# Tuning a minibinder against a DUF1540 protein

The target is a DUF1540 domain-containing protein from Bacillota. Its binding site consists mostly of loops and is rich in acidic side chains.

Target sequence: MPLLSCTARTCIYNKDEYCSKGDILVDGTDARVADETCCRSFQERGESASNKAAADSCGCRTIDVDCRACTCTFNKEEKCHADKITITGGSACDCEETKCGSFEKR

Starting binder, 83 residues: NPHSSPEERRRVAEFMAMIEKIILKRVRRFRREHPNASPAEKRRRKRYLIEIKRRRLQREGFSPATKILVFRWIIEQILKLLN

Computed backbone of the complex, before any changes:
Amino acid sequence: MPLLSCTARTCIYNKDEYCSKGDILVDGTDARVADETCCRSFQERGESASNKAAADSCGCRTIDVDCRACTCTFNKEEKCHADKITITGGSACDCEETKCGSFEKR
Amino acid sequence: NPHSSPEERRRVAEFMAMIEKIILKRVRRFRREHPNASPAEKRRRKRYLIEIKRRRLQREGFSPATKILVFRWIIEQILKLLN
């Protein structure tokens, strides 16, 4: 389980650049560069009142990452095996404005 | 916008380049997941993307006049790419 740093502070799960969700899905089927990936678990703050409890959880240092970017060197069987990953996307309004900054093409 | 500073024009150009990449990423994913999308499904997707990018633009510190012009450009890109 990688260590996570996430700059998408507009996400309801973002707690001081940690993720309070504890697991994420990274999309990027056939990605060639990091810009073609995203965190599909992103939810903008204020989008749904039903997510308040999840937003109150503390951030996790390590994270369970399911990843569809099979072109990434860290991807094994649709799981991320990197020691540390970054998710970037300051001011994001949806998941496509985020990306995995640690993506490395095989 | 003739009233914008050179620095604002540079920031706008960078923002527009970023938005174009994000719209294209969104369109590629939509086409992959919904290859036989109906005209109604495409209309719903267009409305959704326009609203999301409107909110994203509102977070920028551009002048109101600049925001109007950039938003029109955003609509044109979404309509063109999700045709």
């Amino acid at each position: 389980m990688p260590l996570l740093s996430c700059t998408a502070r507009t996400c309801i799960y973002n707690k001081d650049e940690y993720c309070s969700k504890g697991d994420i899905l990274v999309d990027g089927t056939d990605a060639r560069v990091a810009d073609e990936t995203c965190c599909r678990s992103f939810q903008e703050r204020g989008e749904s009142a039903s997510n308040k409890a999840a937003a109150d959880s503390c951030g996790c240092r390590t994270i369970d990452v399911d990843c569809r970017a099979c072109t990434c060197t860290f991807n094994k069987e649709e799981k991320c095996h990197a020691d540390k990953i970054t998710i970037t996307g300051g001011s994001a309004c949806d998941c496509e404005e985020t990306k995995c900054g640690s993506f490395e093409k095989r | 916008n003739p009233h914008s500073s050179p620095e604002e024009r540079r920031r706008v150009a960078e923002f527009m380049a970023m938005i174009e990449k994000i719209i294209l990423k969104r369109v590629r994913r939509f086409r992959r997941e919904h290859p036989n999308a109906s005209p109604a499904e495409k209309r719903r997707r267009k409305r959704y993307l326009i609203e999301i990018k409107r909110r994203r633009l509102q977070r920028e510190g551009f002048s109101p006049a600049t925001k109007i012009l950039v938003f029109r450009w955003i609509i044109e890109q979404i309509l063109k790419l999700l045709n």

The binder's first helix lies along target Asp35 to Thr37 and Glu96 to Thr98, while its second reaches target Glu44, Ser91 to Cys93, and Glu97. All structures and outcomes here are computed predictions, not measurements. Each variant is built from and compared with the current lead, initially the starting binder.

## 1. Tyrosine in place of Arg56

In simulations, the variant with tyrosine in place of Arg56 is predicted to bind less favorably than the current lead. This second-helix arginine hydrogen-bonds to the backbone of target Ser91 and rests against target Cys93 and Glu97. The variant cannot be placed reliably, so we can only infer that a neutral ring substitutes poorly.

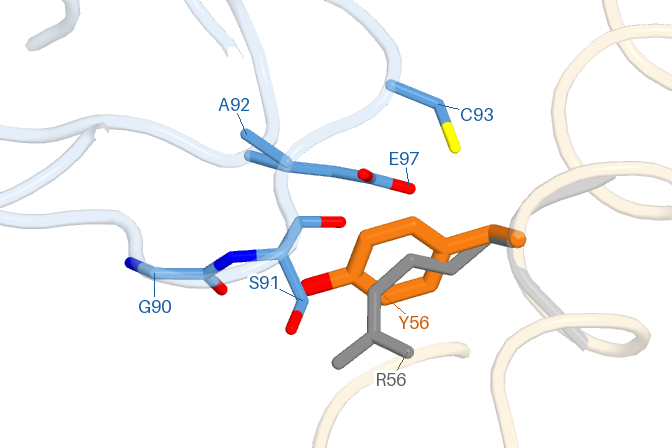
Tyrosine (orange) in place of Arg56 (gray), overlaid on the earlier pose, with target residues including Ser91, Cys93 and Glu97 in blue. Throughout, dashed lines are the polar contacts of just the one model drawn; the text counts only contacts that most of the models share.

## 2. Phenylalanine in place of Arg29

The variant with phenylalanine in place of Arg29 is a keeper, predicted to bind better, and becomes the current lead. On the first helix, arginine forms a salt bridge with target Glu96 but sits near the positive target Arg40. Phenylalanine still touches target Glu96 and adds target Gly28 and Cys38. Snugger packing and less repulsion probably outweigh the lost bridge.

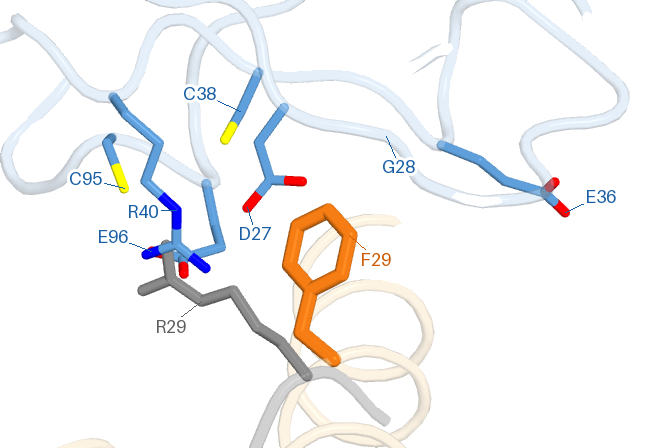
Phenylalanine in place of Arg29, near target Gly28, Cys38, Arg40 and Glu96.

## 3. Valine in place of Glu60

Valine in place of Glu60 makes predicted binding far worse. This loop glutamate has no lasting contact with the target, and the variant's position is uncertain, so the contacts do not explain the loss.

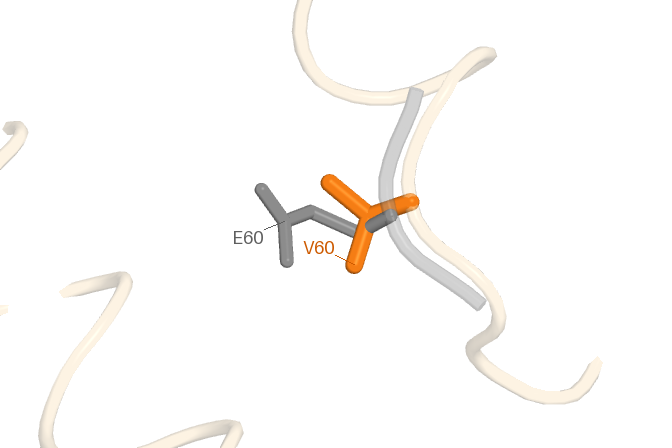
Valine in place of Glu60, overlaid on the earlier pose, with no target residue near enough to draw.

## 4. Lysine in place of Phe29

The computed consequence of lysine in place of Phe29 is greatly weakened binding. The ring that meets target Gly28, Cys38 and Glu96 is gone, and no dependable arrangement emerges. Returning a positive charge beside target Arg40 may add to the cost.

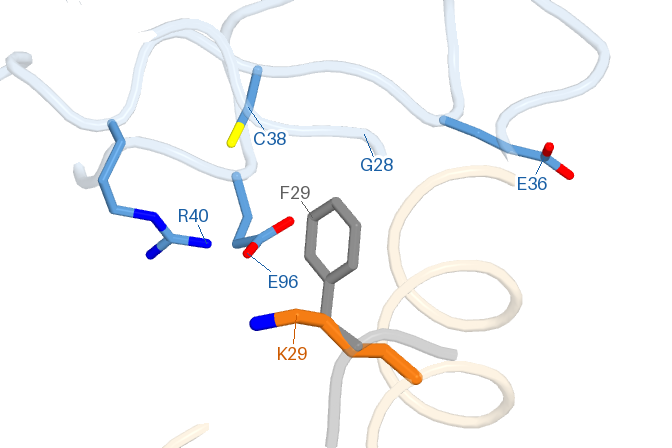
Lysine in place of Phe29, near target Gly28, Cys38, Arg40 and Glu96.

## 5. Proline in place of Glu51, valine in place of Ile52

If the binder takes proline in place of Glu51 and valine in place of Ile52, it is expected to bind much more strongly. Both second-helix mutations join the current lead. Position 51 makes no sustained target contact before or after. Isoleucine only grazes target Cys93, Asp94 and Glu97, whereas valine settles against that cysteine. Proline can bend a helix and might adjust the fit, but neither mutation can be credited alone.

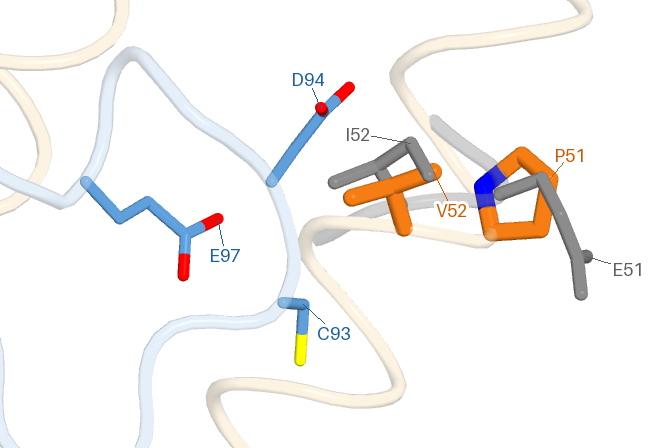
Proline in place of Glu51 and valine in place of Ile52, with target Cys93, Asp94 and Glu97.

## 6. Histidine in place of Arg56

In simulations, the variant with histidine in place of Arg56 is predicted to bind far less favorably. In the current lead, arginine links the backbone of target Ser91 with a salt bridge to target Glu97. The variant has no trustworthy placement, and histidine, shorter and mostly neutral, probably cannot do both jobs.

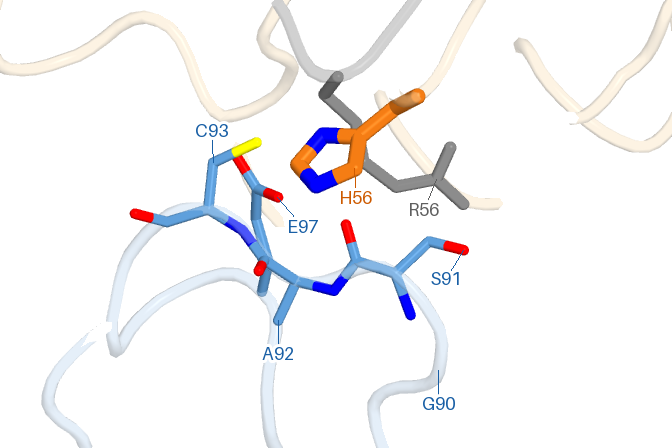
Histidine in place of Arg56, overlaid on the earlier pose, near target Ser91, Cys93 and Glu97.

## 7. Tryptophan in place of Lys53

The variant with tryptophan in place of Lys53 is one to drop, predicted to bind far worse. From the second helix, lysine forms salt bridges with target Glu96 and Glu97, while tryptophan merely brushes the latter. The lost charge pairing is the likely cause, even though binder Arg45 gains a bridge to target Glu96.

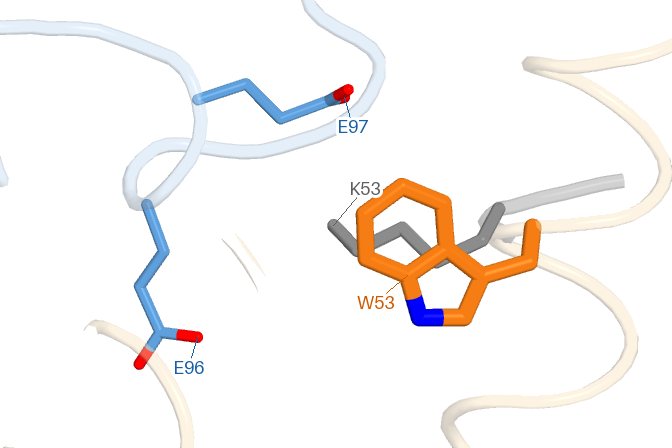
Tryptophan in place of Lys53, near target Glu96 and Glu97.

## 8. Glutamine in place of Arg26

Glutamine in place of Arg26 makes modelled binding better and is carried forward. The first-helix arginine forms salt bridges with target Asp94 and Glu96, but lies close to target Arg40. Glutamine hydrogen-bonds to the same acids without carrying a charge, which plausibly preserves attraction while easing repulsion. Even an acidic surface can have spots where positive charge is unwelcome.

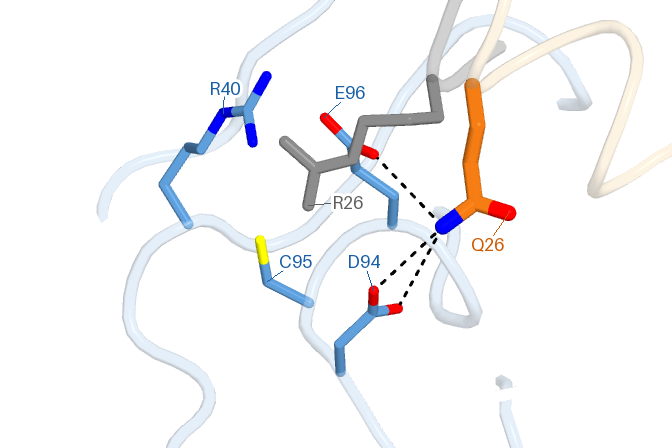
Glutamine in place of Arg26, near target Arg40, Asp94 and Glu96.

## 9. Tyrosine in place of Gln26

The predicted consequence of tyrosine in place of Gln26 is weakened binding. Tyrosine still leans on target Glu96 but loses the hydrogen bonds to it and to target Asp94. This suggests that neutrality is not enough, and that a well-placed donor matters too.

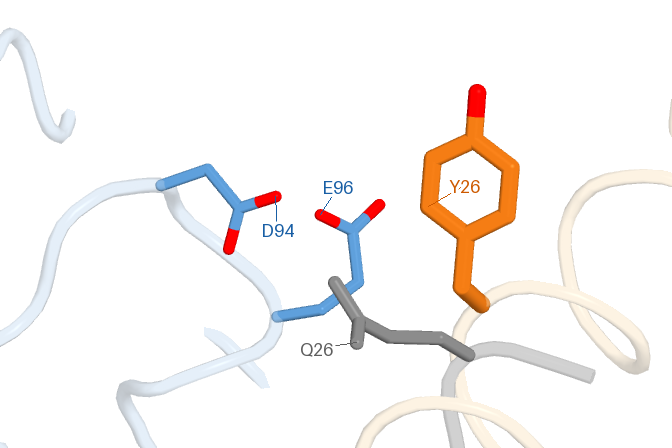
Tyrosine in place of Gln26, near target Asp94 and Glu96.

## 10. Tyrosine in place of Lys25, methionine in place of Val52

With tyrosine in place of Lys25 and methionine in place of Val52, the binder is expected to bind much less strongly. Lys25, on the first helix, hydrogen-bonds to the backbone of target Asp35, Thr37, Glu96 and Thr98. Tyrosine only lies against target Glu36, while methionine meets target Cys93. The lost backbone bonds are the likelier cause, though the pair leaves this open.

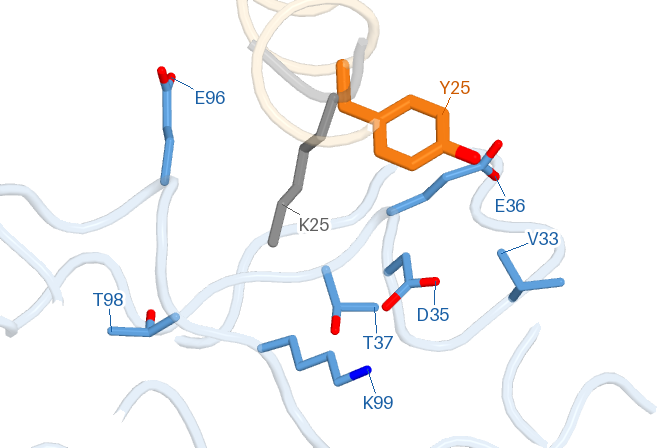
Tyrosine in place of Lys25, near target Asp35, Glu36, Thr37, Glu96 and Thr98.

## 11. Tyrosine in place of Lys53

In simulations, the variant with tyrosine in place of Lys53 is predicted to bind far less favorably. The salt bridge to target Glu97 disappears, and tyrosine finds no lasting partner. Binder Arg56 gains a bridge to that glutamate but loses its bond to the backbone of target Ser91. As with tryptophan, a ring appears unable to stand in for the charge.

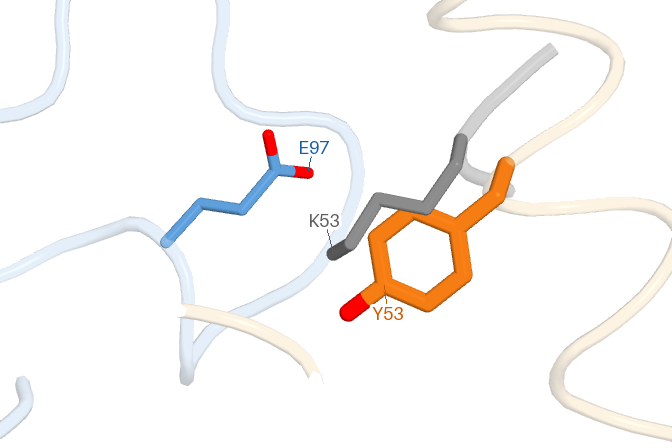
Tyrosine in place of Lys53, near target Glu97.

## 12. Arginine in place of Phe29

The variant with arginine in place of Phe29 is dropped, as it is predicted to bind worse. This reversal restores the salt bridge to target Glu96 and the like-charge approach to target Arg40, and gives up the ring's contacts with target Asp27, Gly28 and Cys38. The preference for phenylalanine thus survives the intervening mutations.

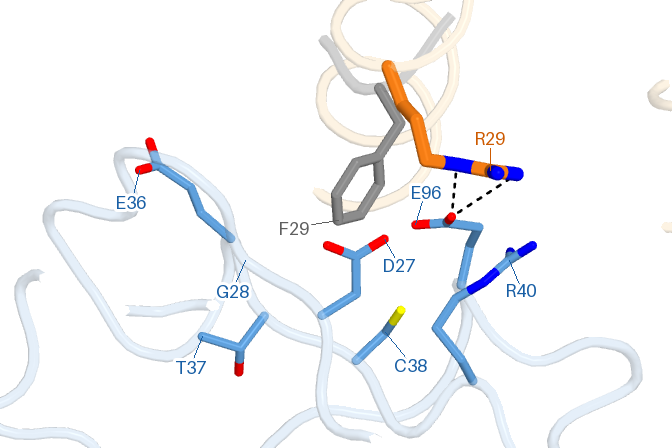
Arginine in place of Phe29, near target Asp27, Gly28, Cys38, Arg40 and Glu96.

## 13. Lysine in place of Arg59

Lysine in place of Arg59 leaves predicted binding about the same, and the current lead keeps arginine. At this second-helix position, lysine retains contact with target Ser91 and Cys93. It loses the salt bridge to target Glu44 and the backbone hydrogen bonds to target Ser91 and Ala92. Bonds that look valuable can be dispensable, perhaps because they largely replace bonds to water.

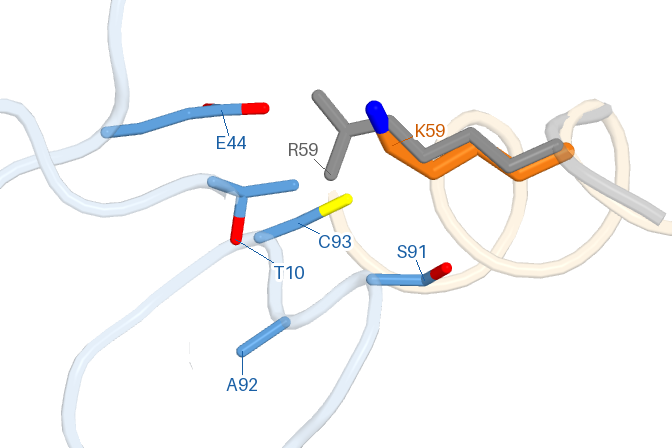
Lysine in place of Arg59, near target Glu44, Ser91, Ala92 and Cys93.

## 14. Aspartate in place of Lys25

The computed consequence of aspartate in place of Lys25 is severely weakened binding. No reliable complex emerges, but chemistry suggests a reason. Lysine donates hydrogen bonds to backbone oxygens in separate stretches of the target. Aspartate is short, lacks that donor group and brings negative charge among acids.

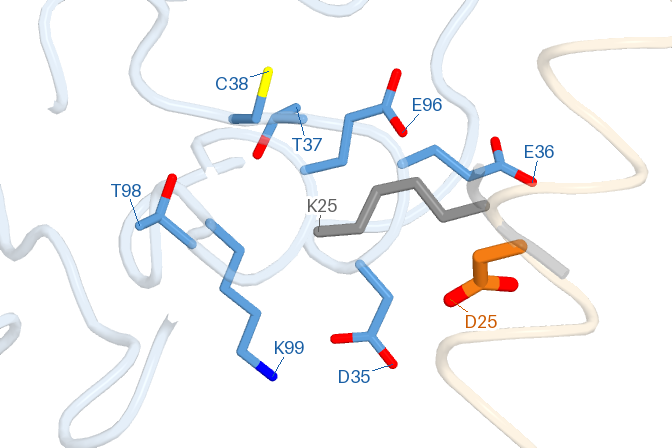
Aspartate in place of Lys25, near target Asp35, Thr37, Glu96 and Thr98.

## 15. Serine in place of Arg32, glutamate in place of Arg56

If the binder takes serine in place of Arg32 and glutamate in place of Arg56, it is expected to bind far less strongly. Serine gives up a salt bridge to target Asp27 and contact with target Thr29. Glutamate still meets target Cys93, but loses the bond to target Ser91 and faces the like charge of target Glu97. Either mutation could contribute.

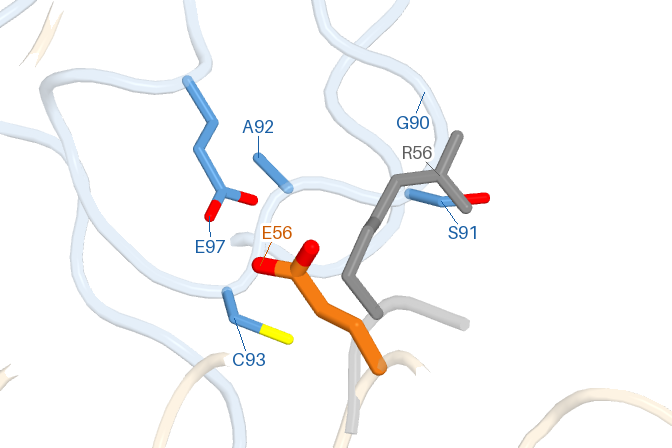
Glutamate in place of Arg56, near target Ser91, Cys93 and Glu97.

## 16. Serine in place of Glu41, tyrosine in place of Arg59

In simulations, the variant with serine in place of Glu41 and tyrosine in place of Arg59 is predicted to bind far less favorably. Neither residue at position 41 engages the target consistently. Tyrosine loses all of arginine's contacts, including those with target Ser91 and Cys93 that lysine preserves. That points toward position 59, without excluding an indirect effect of serine.

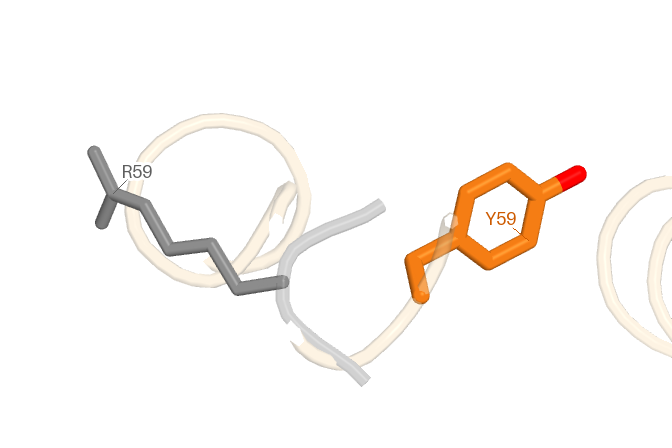
Tyrosine in place of Arg59, with the old binder overlaid on the new pose and no target residue near enough to draw.

## 17. Leucine in place of Arg55

The variant with leucine in place of Arg55 is set aside, predicted to bind far worse. Both side chains reach target Cys93 from the second helix, but only arginine forms a salt bridge with target Glu44. That charge pair seems to matter much more here than at position 59.

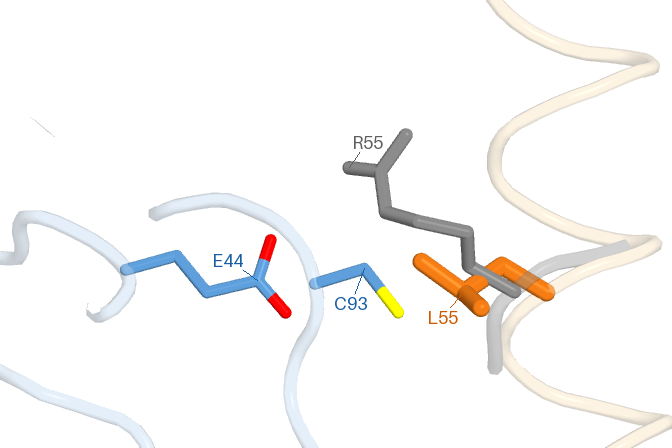
Leucine in place of Arg55, near target Glu44 and Cys93.

## 18. Lysine in place of Val52, glutamate in place of Arg55

Lysine in place of Val52 and glutamate in place of Arg55 make modelled binding worse. Glutamate keeps contact with target Cys93 but sets a negative charge beside target Glu44. Valine only skims the target in the current lead, whereas lysine takes over the bridge to target Glu44. Partial compensation may explain why the loss is milder than with leucine at position 55.

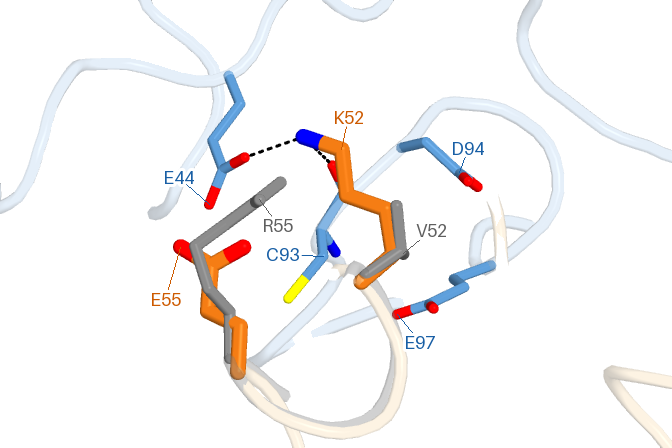
Lysine in place of Val52 and glutamate in place of Arg55, near target Glu44, Cys93, Asp94 and Glu97.

## The resulting design

The best design is variant 8, predicted to bind far better than the start, with a confidently modelled interface. It carries glutamine in place of Arg26, phenylalanine in place of Arg29, proline in place of Glu51 and valine in place of Ile52.

Final sequence: NPHSSPEERRRVAEFMAMIEKIILKQVRFFRREHPNASPAEKRRRKRYLIPVKRRRLQREGFSPATKILVFRWIIEQILKLLN

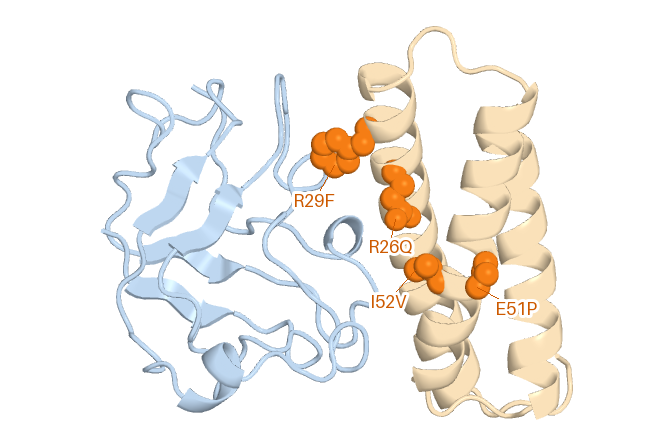
The final complex, with the target pale blue, the binder pale orange and the side chains that differ from the start as orange spheres.

## What this target wants from a binder

The predictions favor long, positive side chains where they can reach target backbone oxygens and acids. Binder Lys25 ties together separate stretches of target backbone, Lys53 pairs with target Glu97, Arg55 pairs with target Glu44, and Arg56 spans target Ser91 and Glu97. Binder position 59 accepts arginine or lysine, both of which lie against target Ser91 and Cys93.

Near target Arg40, the predictions favor neutral residues: a hydrogen-bonding amide at binder position 26 and an aromatic ring at 29. They also favor keeping binder Pro51 and Val52 together, and retaining Glu60 over valine, although its role is unexplained.

They argue against rings at binder positions 26, 53 and 56, positive charge at 29, an acid at 25, and leaving position 55 without its positive charge. On this mostly acidic site, choose each side chain for its immediate neighbours as well as for the overall charge.